Designing an antibody against a Marinagarivorans OmpA-OmpF porin

The target was an OmpA-OmpF porin of the OOP family from Marinagarivorans, possibly a single domain of it. The site spanned helical and strand surfaces and adjoining loops. All structures were computed, and each outcome reflects a predicted interface, not a measured affinity.

Target sequence: MNYVSINGERYEKRLLDLATTYTTGRGEGELSKKEVLSLITCAKDGMSVTEPELKTLYFIRQNFNFSRAAIELFDAQMLTL

Starting antibody Fv, the first baseline: VH: EVQLVESGGGLVQPKGSLKLSCAASGFYFGFIVMNWVRQAPGKGLEWVARINGYRSNSVTYYADSVKDRFTISRDDSQSMLYLQMNNLKTEDTAMYYCVRNGFAYWGQGTSVTVSS VL: DIQMTQSPASLSASVGETVTITCRASGNIDGYLAWFQQKQGKSPQLLVYNANTLADGVPSRFSGSGSGTQYSLKINSLQPEDFGSYYCQHSDSFPYTFGGGTKLEIK

Folding the sequences together gives this model.
Amino acid sequence: MNYVSINGERYEKRLLDLATTYTTGRGEGELSKKEVLSLITCAKDGMSVTEPELKTLYFIRQNFNFSRAAIELFDAQMLTL
Amino acid sequence: EVQLVESGGGLVQPKGSLKLSCAASGFYFGFIVMNWVRQAPGKGLEWVARINGYRSNSVTYYADSVKDRFTISRDDSQSMLYLQMNNLKTEDTAMYYCVRNGFAYWGQGTSVTVSS
Amino acid sequence: DIQMTQSPASLSASVGETVTITCRASGNIDGYLAWFQQKQGKSPQLLVYNANTLADGVPSRFSGSGSGTQYSLKINSLQPEDFGSYYCQHSDSFPYTFGGGTKLEIK
């Protein structure tokens, strides 16, 4: 199944699973700059970002923890999508 | 706004049982690692247990002091975190806090007193 | 298990002074170190995570430093609202453990 349904909205399972993996390990549970780059790269998939992928990236930004450097990278990358 | 509200604390005799609850709101609870932390009166903080989100199979971890007596669990459909405490001892007397991954969000705590 | 040795256990200081609290881990924790402030009767509040990253809303007079097994929290220009207890915590491996705490009293 390529999507997860949350409150009637569909989100990319692959991106949610990566964010979960990145925040479940050692430390305080935040996404690093490197991990954000991996998320964005995964969403681009060598192609344009789809609407479900974009919605999922916004969901991750709102619900998961990021390091300061990761926030800066993430927000800058979102402007180009 | 993230909110965590604990409940279910009280006075209980040694070897008794108690189940604590934590109602979570303001975030998608199911993906998020959750913890219990306790603080004995006049003492420091002690991590008690962790449960991963459902995408990580809700794997659980415990401090040695509570292993085999306490069970952390979650109900993601109701956004609830639980701590089942069995075979309670006087040293389990503490304020119990529900804590979200990242440790930036703590509930107000619920008080447990284990006394004869 | 990694144990956190926090010092000093208590500290008195005047408003405007700079204070430093230290934590030593019994093994390498690779910077997976957080600092918390707890005011009497309240829940702990995160100040610093990953050794040197300030949490949202924390004043810049707070700073964390350290690596390996040695870590410090520095409070510049102490304010009346800074009194309370401070705890370090590692999240390198299970179990997570906290330091014994430092009670900061304002003279």
């Amino acid at each position: 199944m390529n999507y997860v349904s949350i409150n009637g909205e569909r989100y990319e399972k692959r991106l949610l699973d990566l964010a979960t993996t990145y925040t479940t390990g050692r430390g305080e549970g935040e996404l690093s700059k490197k991990e954000v780059l991996s998320l964005i790269t995964c969403a681009k998939d060598g192609m344009s970002v789809t609407e479900p992928e974009l919605k999922t990236l916004y969901f991750i930004r709102q619900n998961f923890n990021f390091s300061r450097a990761a926030i800066e990278l993430f927000d800058a990358q979102m402007l180009t999508l | 706004e993230v909110q965590l509200v604990e409940s279910g604390g009280g006075l209980v005799q040694p070897k008794g049982s108690l189940k604590l609850s934590c109602a979570a709101s303001g975030f998608y609870f199911g993906f998020i690692v959750m913890n219990w932390v306790r603080q004995a009166p006049g003492k420091g903080l002690e991590w008690v247990a962790r449960i991963n989100g459902y995408r990580s199979n809700s794997v659980t971890y415990y401090a040695d002091s509570v292993k085999d007596r306490f069970t952390i669990s979650r109900d993601d459909s109701q956004s609830m975190l639980y701590l089942q405490m069995n075979n309670l001892k006087t040293e389990d007397t503490a304020m119990y806090y529900c804590v979200r991954n990242g440790f930036a969000y703590w509930g107000q705590g619920t008080s447990v007193t284990v006394s004869s | 298990d990694i144990q956190m040795t926090q010092s000093p256990a208590s500290l008195s200081a005047s408003v405007g002074e700079t204070v430093t609290i230290t934590c030593r881990a019994s093994g390498n924790i690779d910077g997976y170190l957080a600092w918390f402030q707890q005011k009497q009767g309240k829940s702990p509040q995160l100040l610093v995570y990953n050794a040197n990253t300030l949490a949202d809303g924390v004043p810049s007079r707070f700073s964390g430093s350290g690596s390996g097994t040695q870590y410090s929290l520095k409070i510049n220009s102490l304010q009346p609202e800074d009194f309370g207890s401070y705890y370090c915590q590692h999240s390198d491996s299970f179990p997570y453990t906290f330091g014994g705490g430092t009670k900061l009293e304002i003279k």

Numbering runs sequentially along each chain. Antibody residues are marked heavy-chain or light-chain, and unmarked residues belong to the target.

The first design combined heavy-chain F27Q, where phenylalanine grazed Asn63, with light-chain S91Q, where serine hydrogen-bonded to Gly27 and Glu28. Binding was predicted to weaken sharply. No reliable pose emerged to show why.

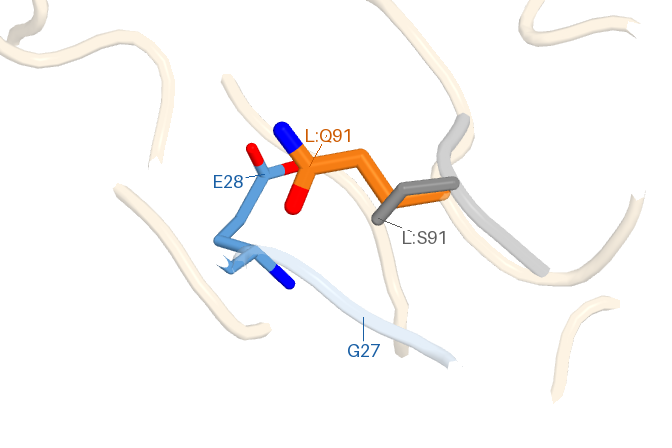
Light-chain S91Q overlaid on the baseline pose near Gly27 and Glu28, with the old side chain gray, the new one orange and target residues blue. Dashes in these pictures mark polar contacts in a single prediction; some don't hold up in repeat predictions, and the text doesn't count them.

Heavy-chain N52I replaced an asparagine resting against Thr24, and light-chain Y32R replaced a tyrosine lying against Arg26 and Gly27. The pair was predicted to weaken binding greatly. The pose was uncertain, though arginine beside Arg26 might have been repelled.

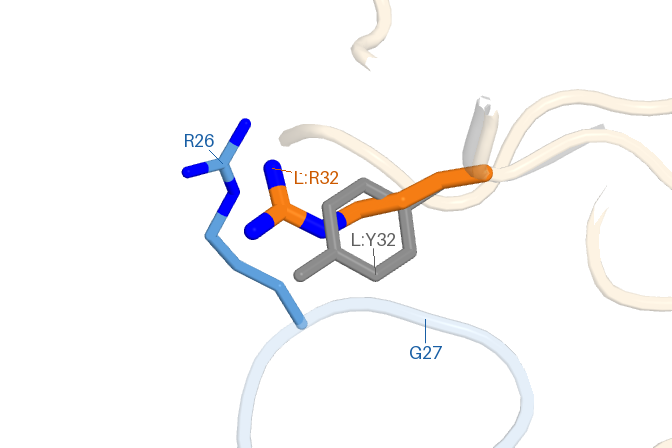
Light-chain Y32R overlaid on the baseline pose near Arg26 and Gly27.

Heavy-chain N52S and light-chain Y32I altered the same contacts. Predicted binding again fell steeply, without a dependable pose. Since isoleucine is uncharged, loss of the aromatic ring or the asparagine offered a better common explanation than repulsion.

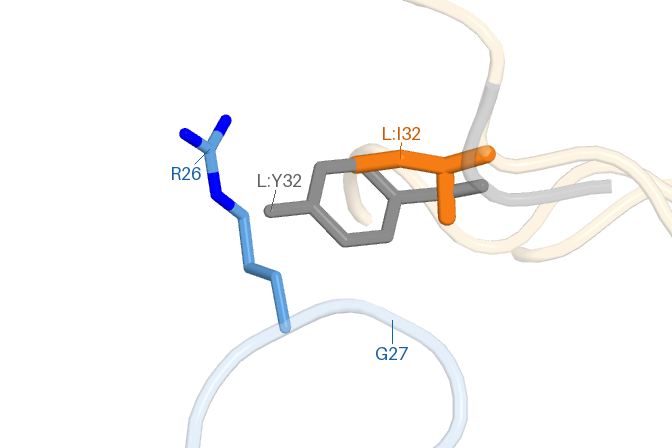
Light-chain Y32I near Arg26 and Gly27.

Heavy-chain Y28F, heavy-chain G102R and light-chain Q89S came next. The tyrosine touched Ile6 and Phe59, its backbone bonding to Asn63; the glycine backbone bonded to Glu28, which the glutamine brushed. The design was predicted to bind far more weakly. With no settled pose, the cause remained unclear.

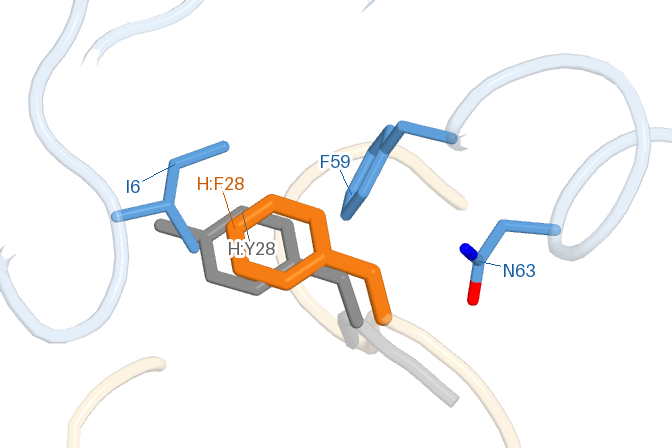
Heavy-chain Y28F near Ile6, Phe59 and Asn63.

Heavy-chain F103N and light-chain Q89R changed residues that skimmed Glu28, while light-chain S91W removed the serine bonded to Gly27 and Glu28. These mutations were predicted to weaken binding. The pose was unreliable, but two bulkier side chains may have crowded the target loop.

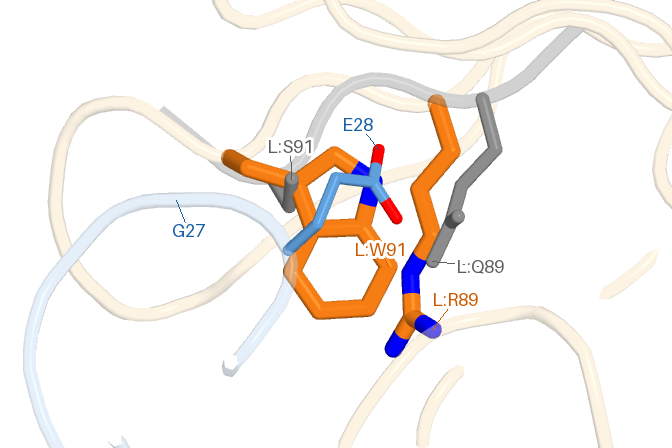
Light-chain S91W and Q89R near Gly27 and Glu28.

Another design paired heavy-chain F103N with light-chain S91Q, replacing the same phenylalanine and serine beside Glu28. It was predicted to strengthen binding and became the baseline. Both new residues touched and hydrogen-bonded to Glu28, and the glutamine kept the backbone bond to Gly27. Amide donors plausibly suited this carboxylate, outweighing a lost salt bridge between light-chain Asp30 and Arg26. Each mutation had appeared in a weaker design, so its companions evidently mattered.

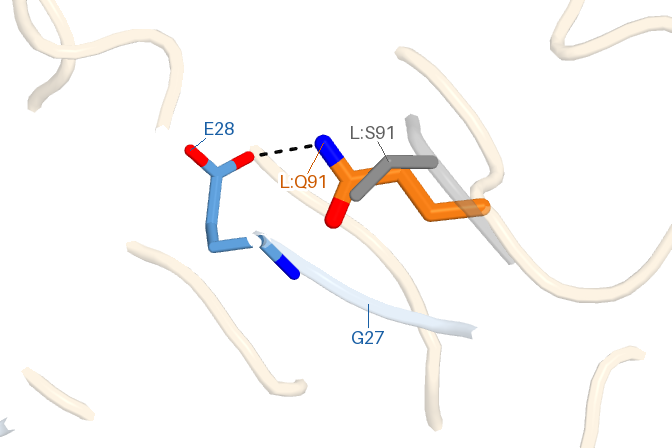
Light-chain S91Q near Gly27 and Glu28.

Heavy-chain V33S changed a valine against Thr24, and heavy-chain Y105F a tyrosine at the edge of Asn65. Weaker binding was predicted. The serine scarcely reached Thr24 and the phenylalanine had no lasting contact, losses that new bonds elsewhere apparently did not repay.

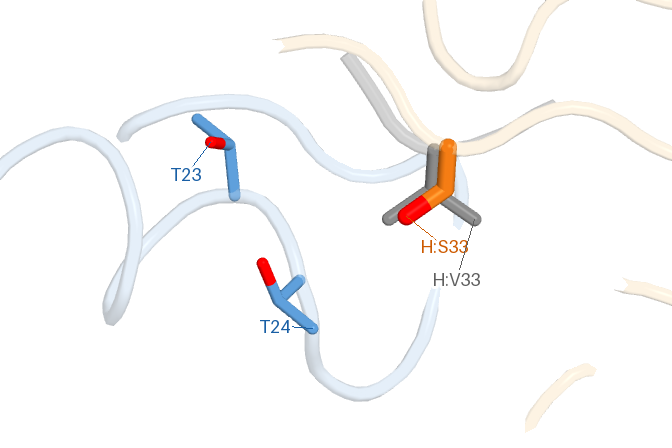
Heavy-chain V33S near Thr23 and Thr24.

Heavy-chain G102I replaced the glycine backbone-bonded to Glu28, and light-chain D92Y removed a salt bridge to Arg26. Binding was predicted to weaken substantially. No credible pose resulted; either a branched side chain beside the loop or the missing charge could have contributed.

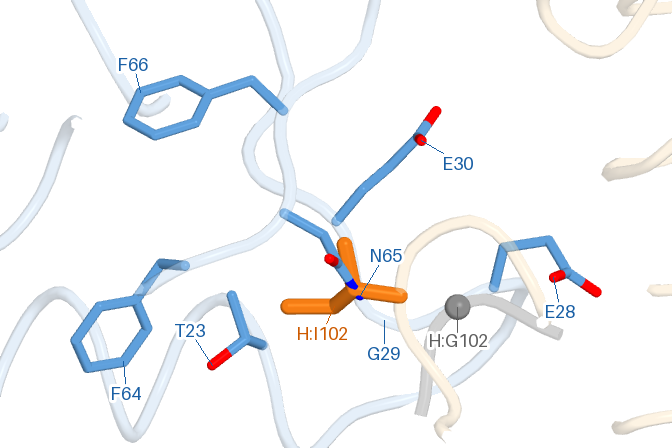
Heavy-chain G102I overlaid on the baseline pose near Glu28, Glu30 and Asn65.

Heavy-chain N101Q and G102H replaced the asparagine bonded to Thr23 and Asn65 and that same glycine. Predicted binding was essentially unchanged, and the baseline stood. The glutamine bonded to Gly27 instead, while the histidine kept the Glu28 backbone bond and added one to Glu30. Gains and losses seemed to cancel, and glycine was not indispensable.

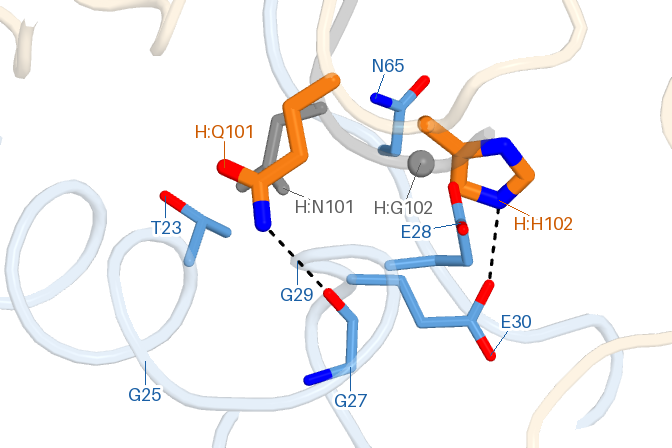
Heavy-chain N101Q and G102H near Gly27, Glu28, Glu30 and Asn65.

Heavy-chain F27Q, at the phenylalanine grazing Asn63, was then joined by light-chain Y96L, at a tyrosine lightly touching Gly25 through Gly27. The pair was predicted to strengthen binding and was carried forward. The glutamine settled against Asn63, perhaps a better polar match, and the leucine made no persistent contact. Light-chain Asp30 regained its salt bridge, although heavy-chain Asn101 lost its bonds to Thr23 and Asn65. The baseline now held both mutations of the first design, again suggesting that context mattered.

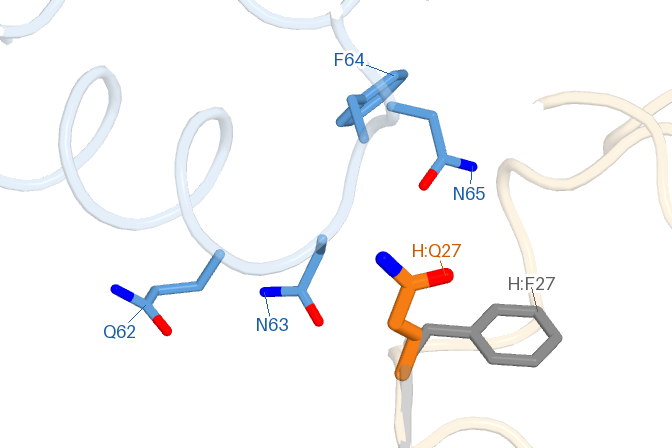
Heavy-chain F27Q near Gln62 and Asn63.

Light-chain A34Q enlarged an alanine just reaching Glu28, and light-chain Q91D replaced the glutamine bonded to Gly27 and Glu28. A large weakening of binding was predicted. The pose was unresolved, but aspartate would probably repel Glu28 and could not replace the amide donor.

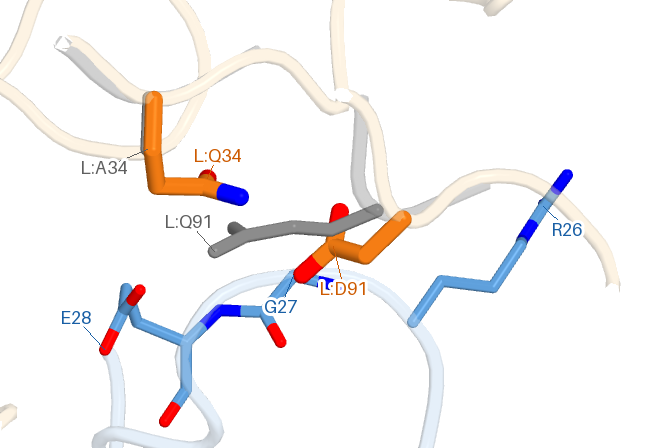
Light-chain Q91D and A34Q overlaid on the baseline pose near Gly27 and Glu28.

Heavy-chain S56M changed a serine on the fringe of Thr20 and Thr24, and heavy-chain A104R an alanine whose backbone bonded to Glu28. This design was predicted to strengthen binding and became the baseline. Methionine lay across both threonines, plausibly covering their methyl groups, while arginine had no stable contact in this model. Heavy-chain Gln27 and Arg100 also gained bonds to the backbones of Gln62 and Asn63, respectively.

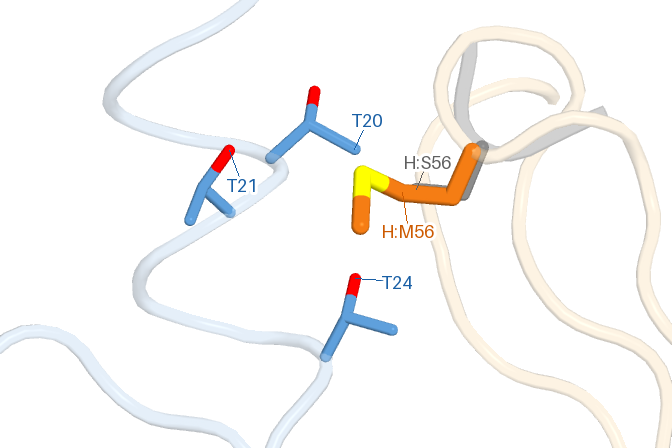
Heavy-chain S56M near Thr20, Thr21 and Thr24.

Heavy-chain R50K replaced an arginine bonded to the Thr24 backbone, and light-chain D56L an aspartate salt-bridged to Arg68. Together they were predicted to weaken binding. The shorter lysine only brushed Thr24 and Gly25, and leucine touched Arg68 without pairing with its charge. Either lost polar interaction could have been responsible.

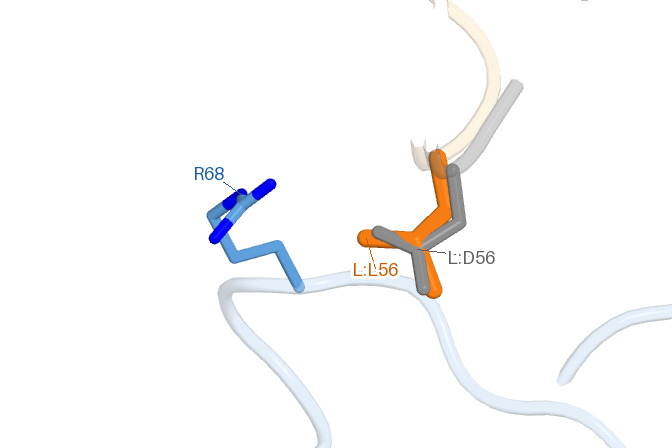
Light-chain D56L near Arg68.

Heavy-chain Q27N, heavy-chain F31M and light-chain D92W followed. The glutamine had contacted Gln62 and Asn63; the phenylalanine Ile6, Leu16, Phe59 and Phe64; and the aspartate Arg26. Binding was predicted to weaken markedly. Asparagine shifted to Asn7, methionine reached only Leu16 and Phe64, and tryptophan lay against Arg26, which lost its salt bridges. Poorer hydrophobic filling and lost charge pairing were both plausible causes.

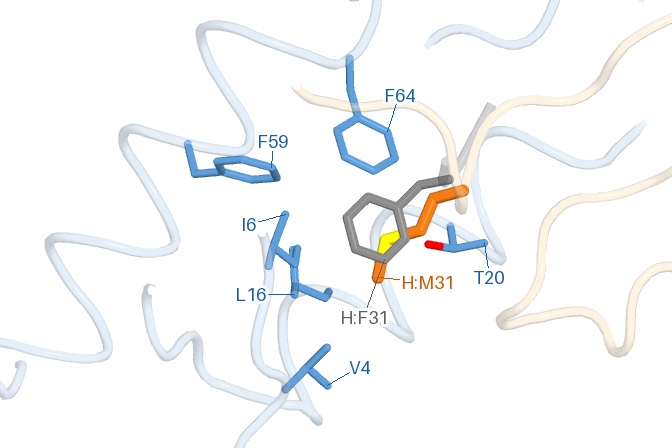
Heavy-chain F31M near Ile6, Leu16, Phe59 and Phe64.

Heavy-chain Y28V replaced the tyrosine against Ile6 and Phe59, and light-chain A34D the alanine near Glu28. Much weaker binding was predicted. Valine touched Phe59, Asn63 and Phe64 but lost Ile6 and the backbone bond to Asn63. Aspartate sat close to Glu28, where repulsion may have cost light-chain Gln91 its backbone bond to Gly27.

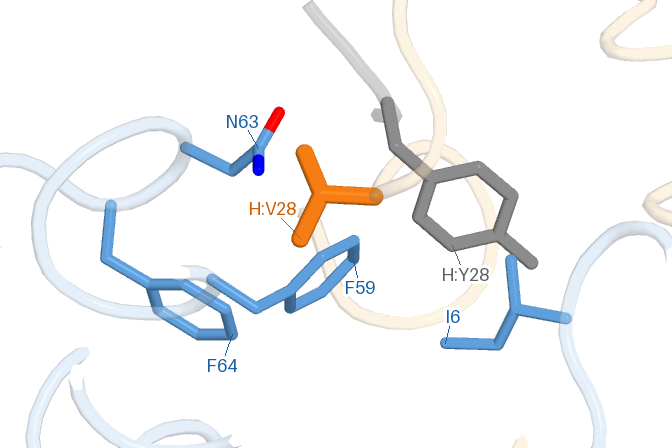
Heavy-chain Y28V near Ile6, Phe59, Asn63 and Phe64.

Heavy-chain G102N changed the glycine bonded to Glu28, and light-chain Y49R a framework tyrosine that touched Glu28 and hydrogen-bonded to Glu30. The pair was predicted to weaken binding severely. Arginine formed a salt bridge with Glu30, but the asparagine backbone bonded to Asn65 instead of Glu28, and heavy-chain Tyr28 lost its Asn63 bond. The new charge pair apparently could not offset these disruptions.

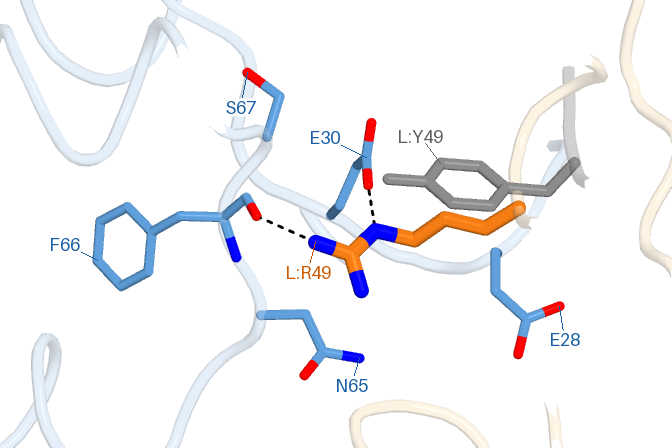
Light-chain Y49R near Glu28, Glu30 and Phe66.

Heavy-chain F29M, Y54M and R55L were tried together. The phenylalanine had no regular target contact, the tyrosine grazed Val4, and the arginine paired with Asp17 but lay near the like-charged Lys13. The design was predicted to strengthen binding and was kept. Neither methionine held a contact, whereas leucine nestled against Leu16, Asp17 and Thr20, and heavy-chain Phe31 reached Val4. Added packing and relief of repulsion may have outweighed the lost salt bridge.

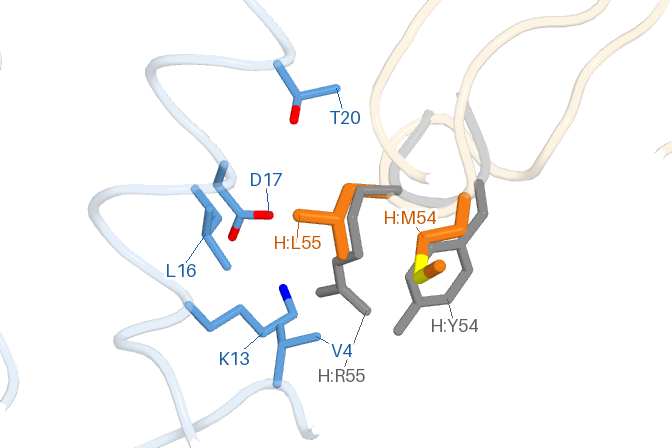
Heavy-chain R55L and Y54M near Val4, Lys13, Leu16, Asp17 and Thr20.

Heavy-chain F31Y added a hydroxyl to the ring among Val4, Ile6, Leu16, Phe59 and Phe64, while heavy-chain N52Y enlarged the asparagine against Thr24. Predicted binding weakened greatly. The first tyrosine lost Val4; the second still touched Thr24, but heavy-chain Arg50 lost its bond there. A hydroxyl in a nonpolar patch, or disturbance around Thr24, could explain this.

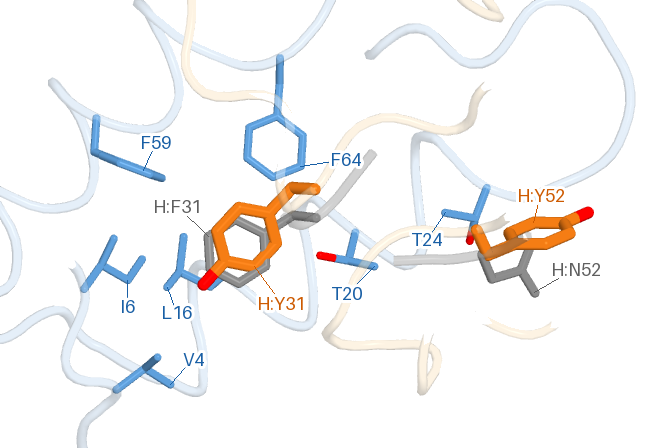
Heavy-chain F31Y and N52Y near Val4, Ile6, Thr24, Phe59 and Phe64.

The best design carried heavy-chain F27Q, F29M, Y54M, R55L, S56M, F103N and A104R with light-chain S91Q and Y96L. It was predicted to bind far more strongly than the starting antibody, with a confidently modelled interface in which heavy-chain Arg104 now paired with Glu30.

Final sequence: VH: EVQLVESGGGLVQPKGSLKLSCAASGQYMGFIVMNWVRQAPGKGLEWVARINGMLMNSVTYYADSVKDRFTISRDDSQSMLYLQMNNLKTEDTAMYYCVRNGNRYWGQGTSVTVSS VL: DIQMTQSPASLSASVGETVTITCRASGNIDGYLAWFQQKQGKSPQLLVYNANTLADGVPSRFSGSGSGTQYSLKINSLQPEDFGSYYCQHQDSFPLTFGGGTKLEIK

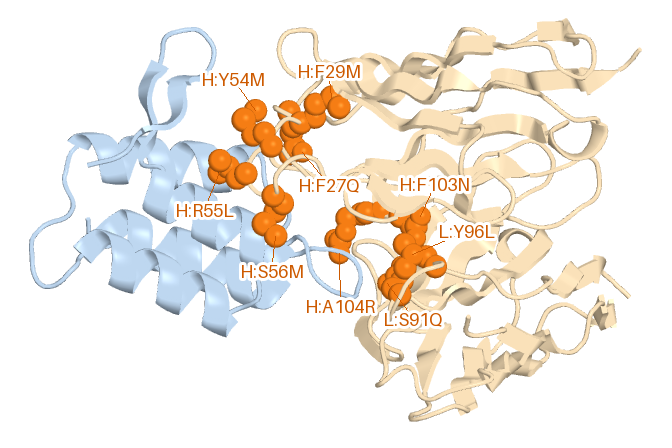
The final complex, with the target pale blue, the antibody pale orange and mutated side chains as orange spheres.

Because mutations came in groups, individual contributions remained inferences. The predictions favored aromatic heavy-chain Tyr28 and Phe31 on the hydrophobic patch around Ile6 and Phe59, with heavy-chain Gln27 beside Asn63. Along the helix bearing Leu16 and Thr20, they favored nonpolar heavy-chain Leu55 and Met56, and at Thr24, heavy-chain Val33, Arg50 and Asn52. The charged loop was best matched by light-chain Asp30, Asp92 and Tyr32 at Arg26, amides at light-chain 91 and heavy-chain 103 near Glu28, and light-chain Tyr49 at Glu30. They argued against acidic residues near Glu28, smaller or more polar replacements on the hydrophobic patch, and giving up backbone hydrogen bonds around Thr24, Gly27 and Glu28.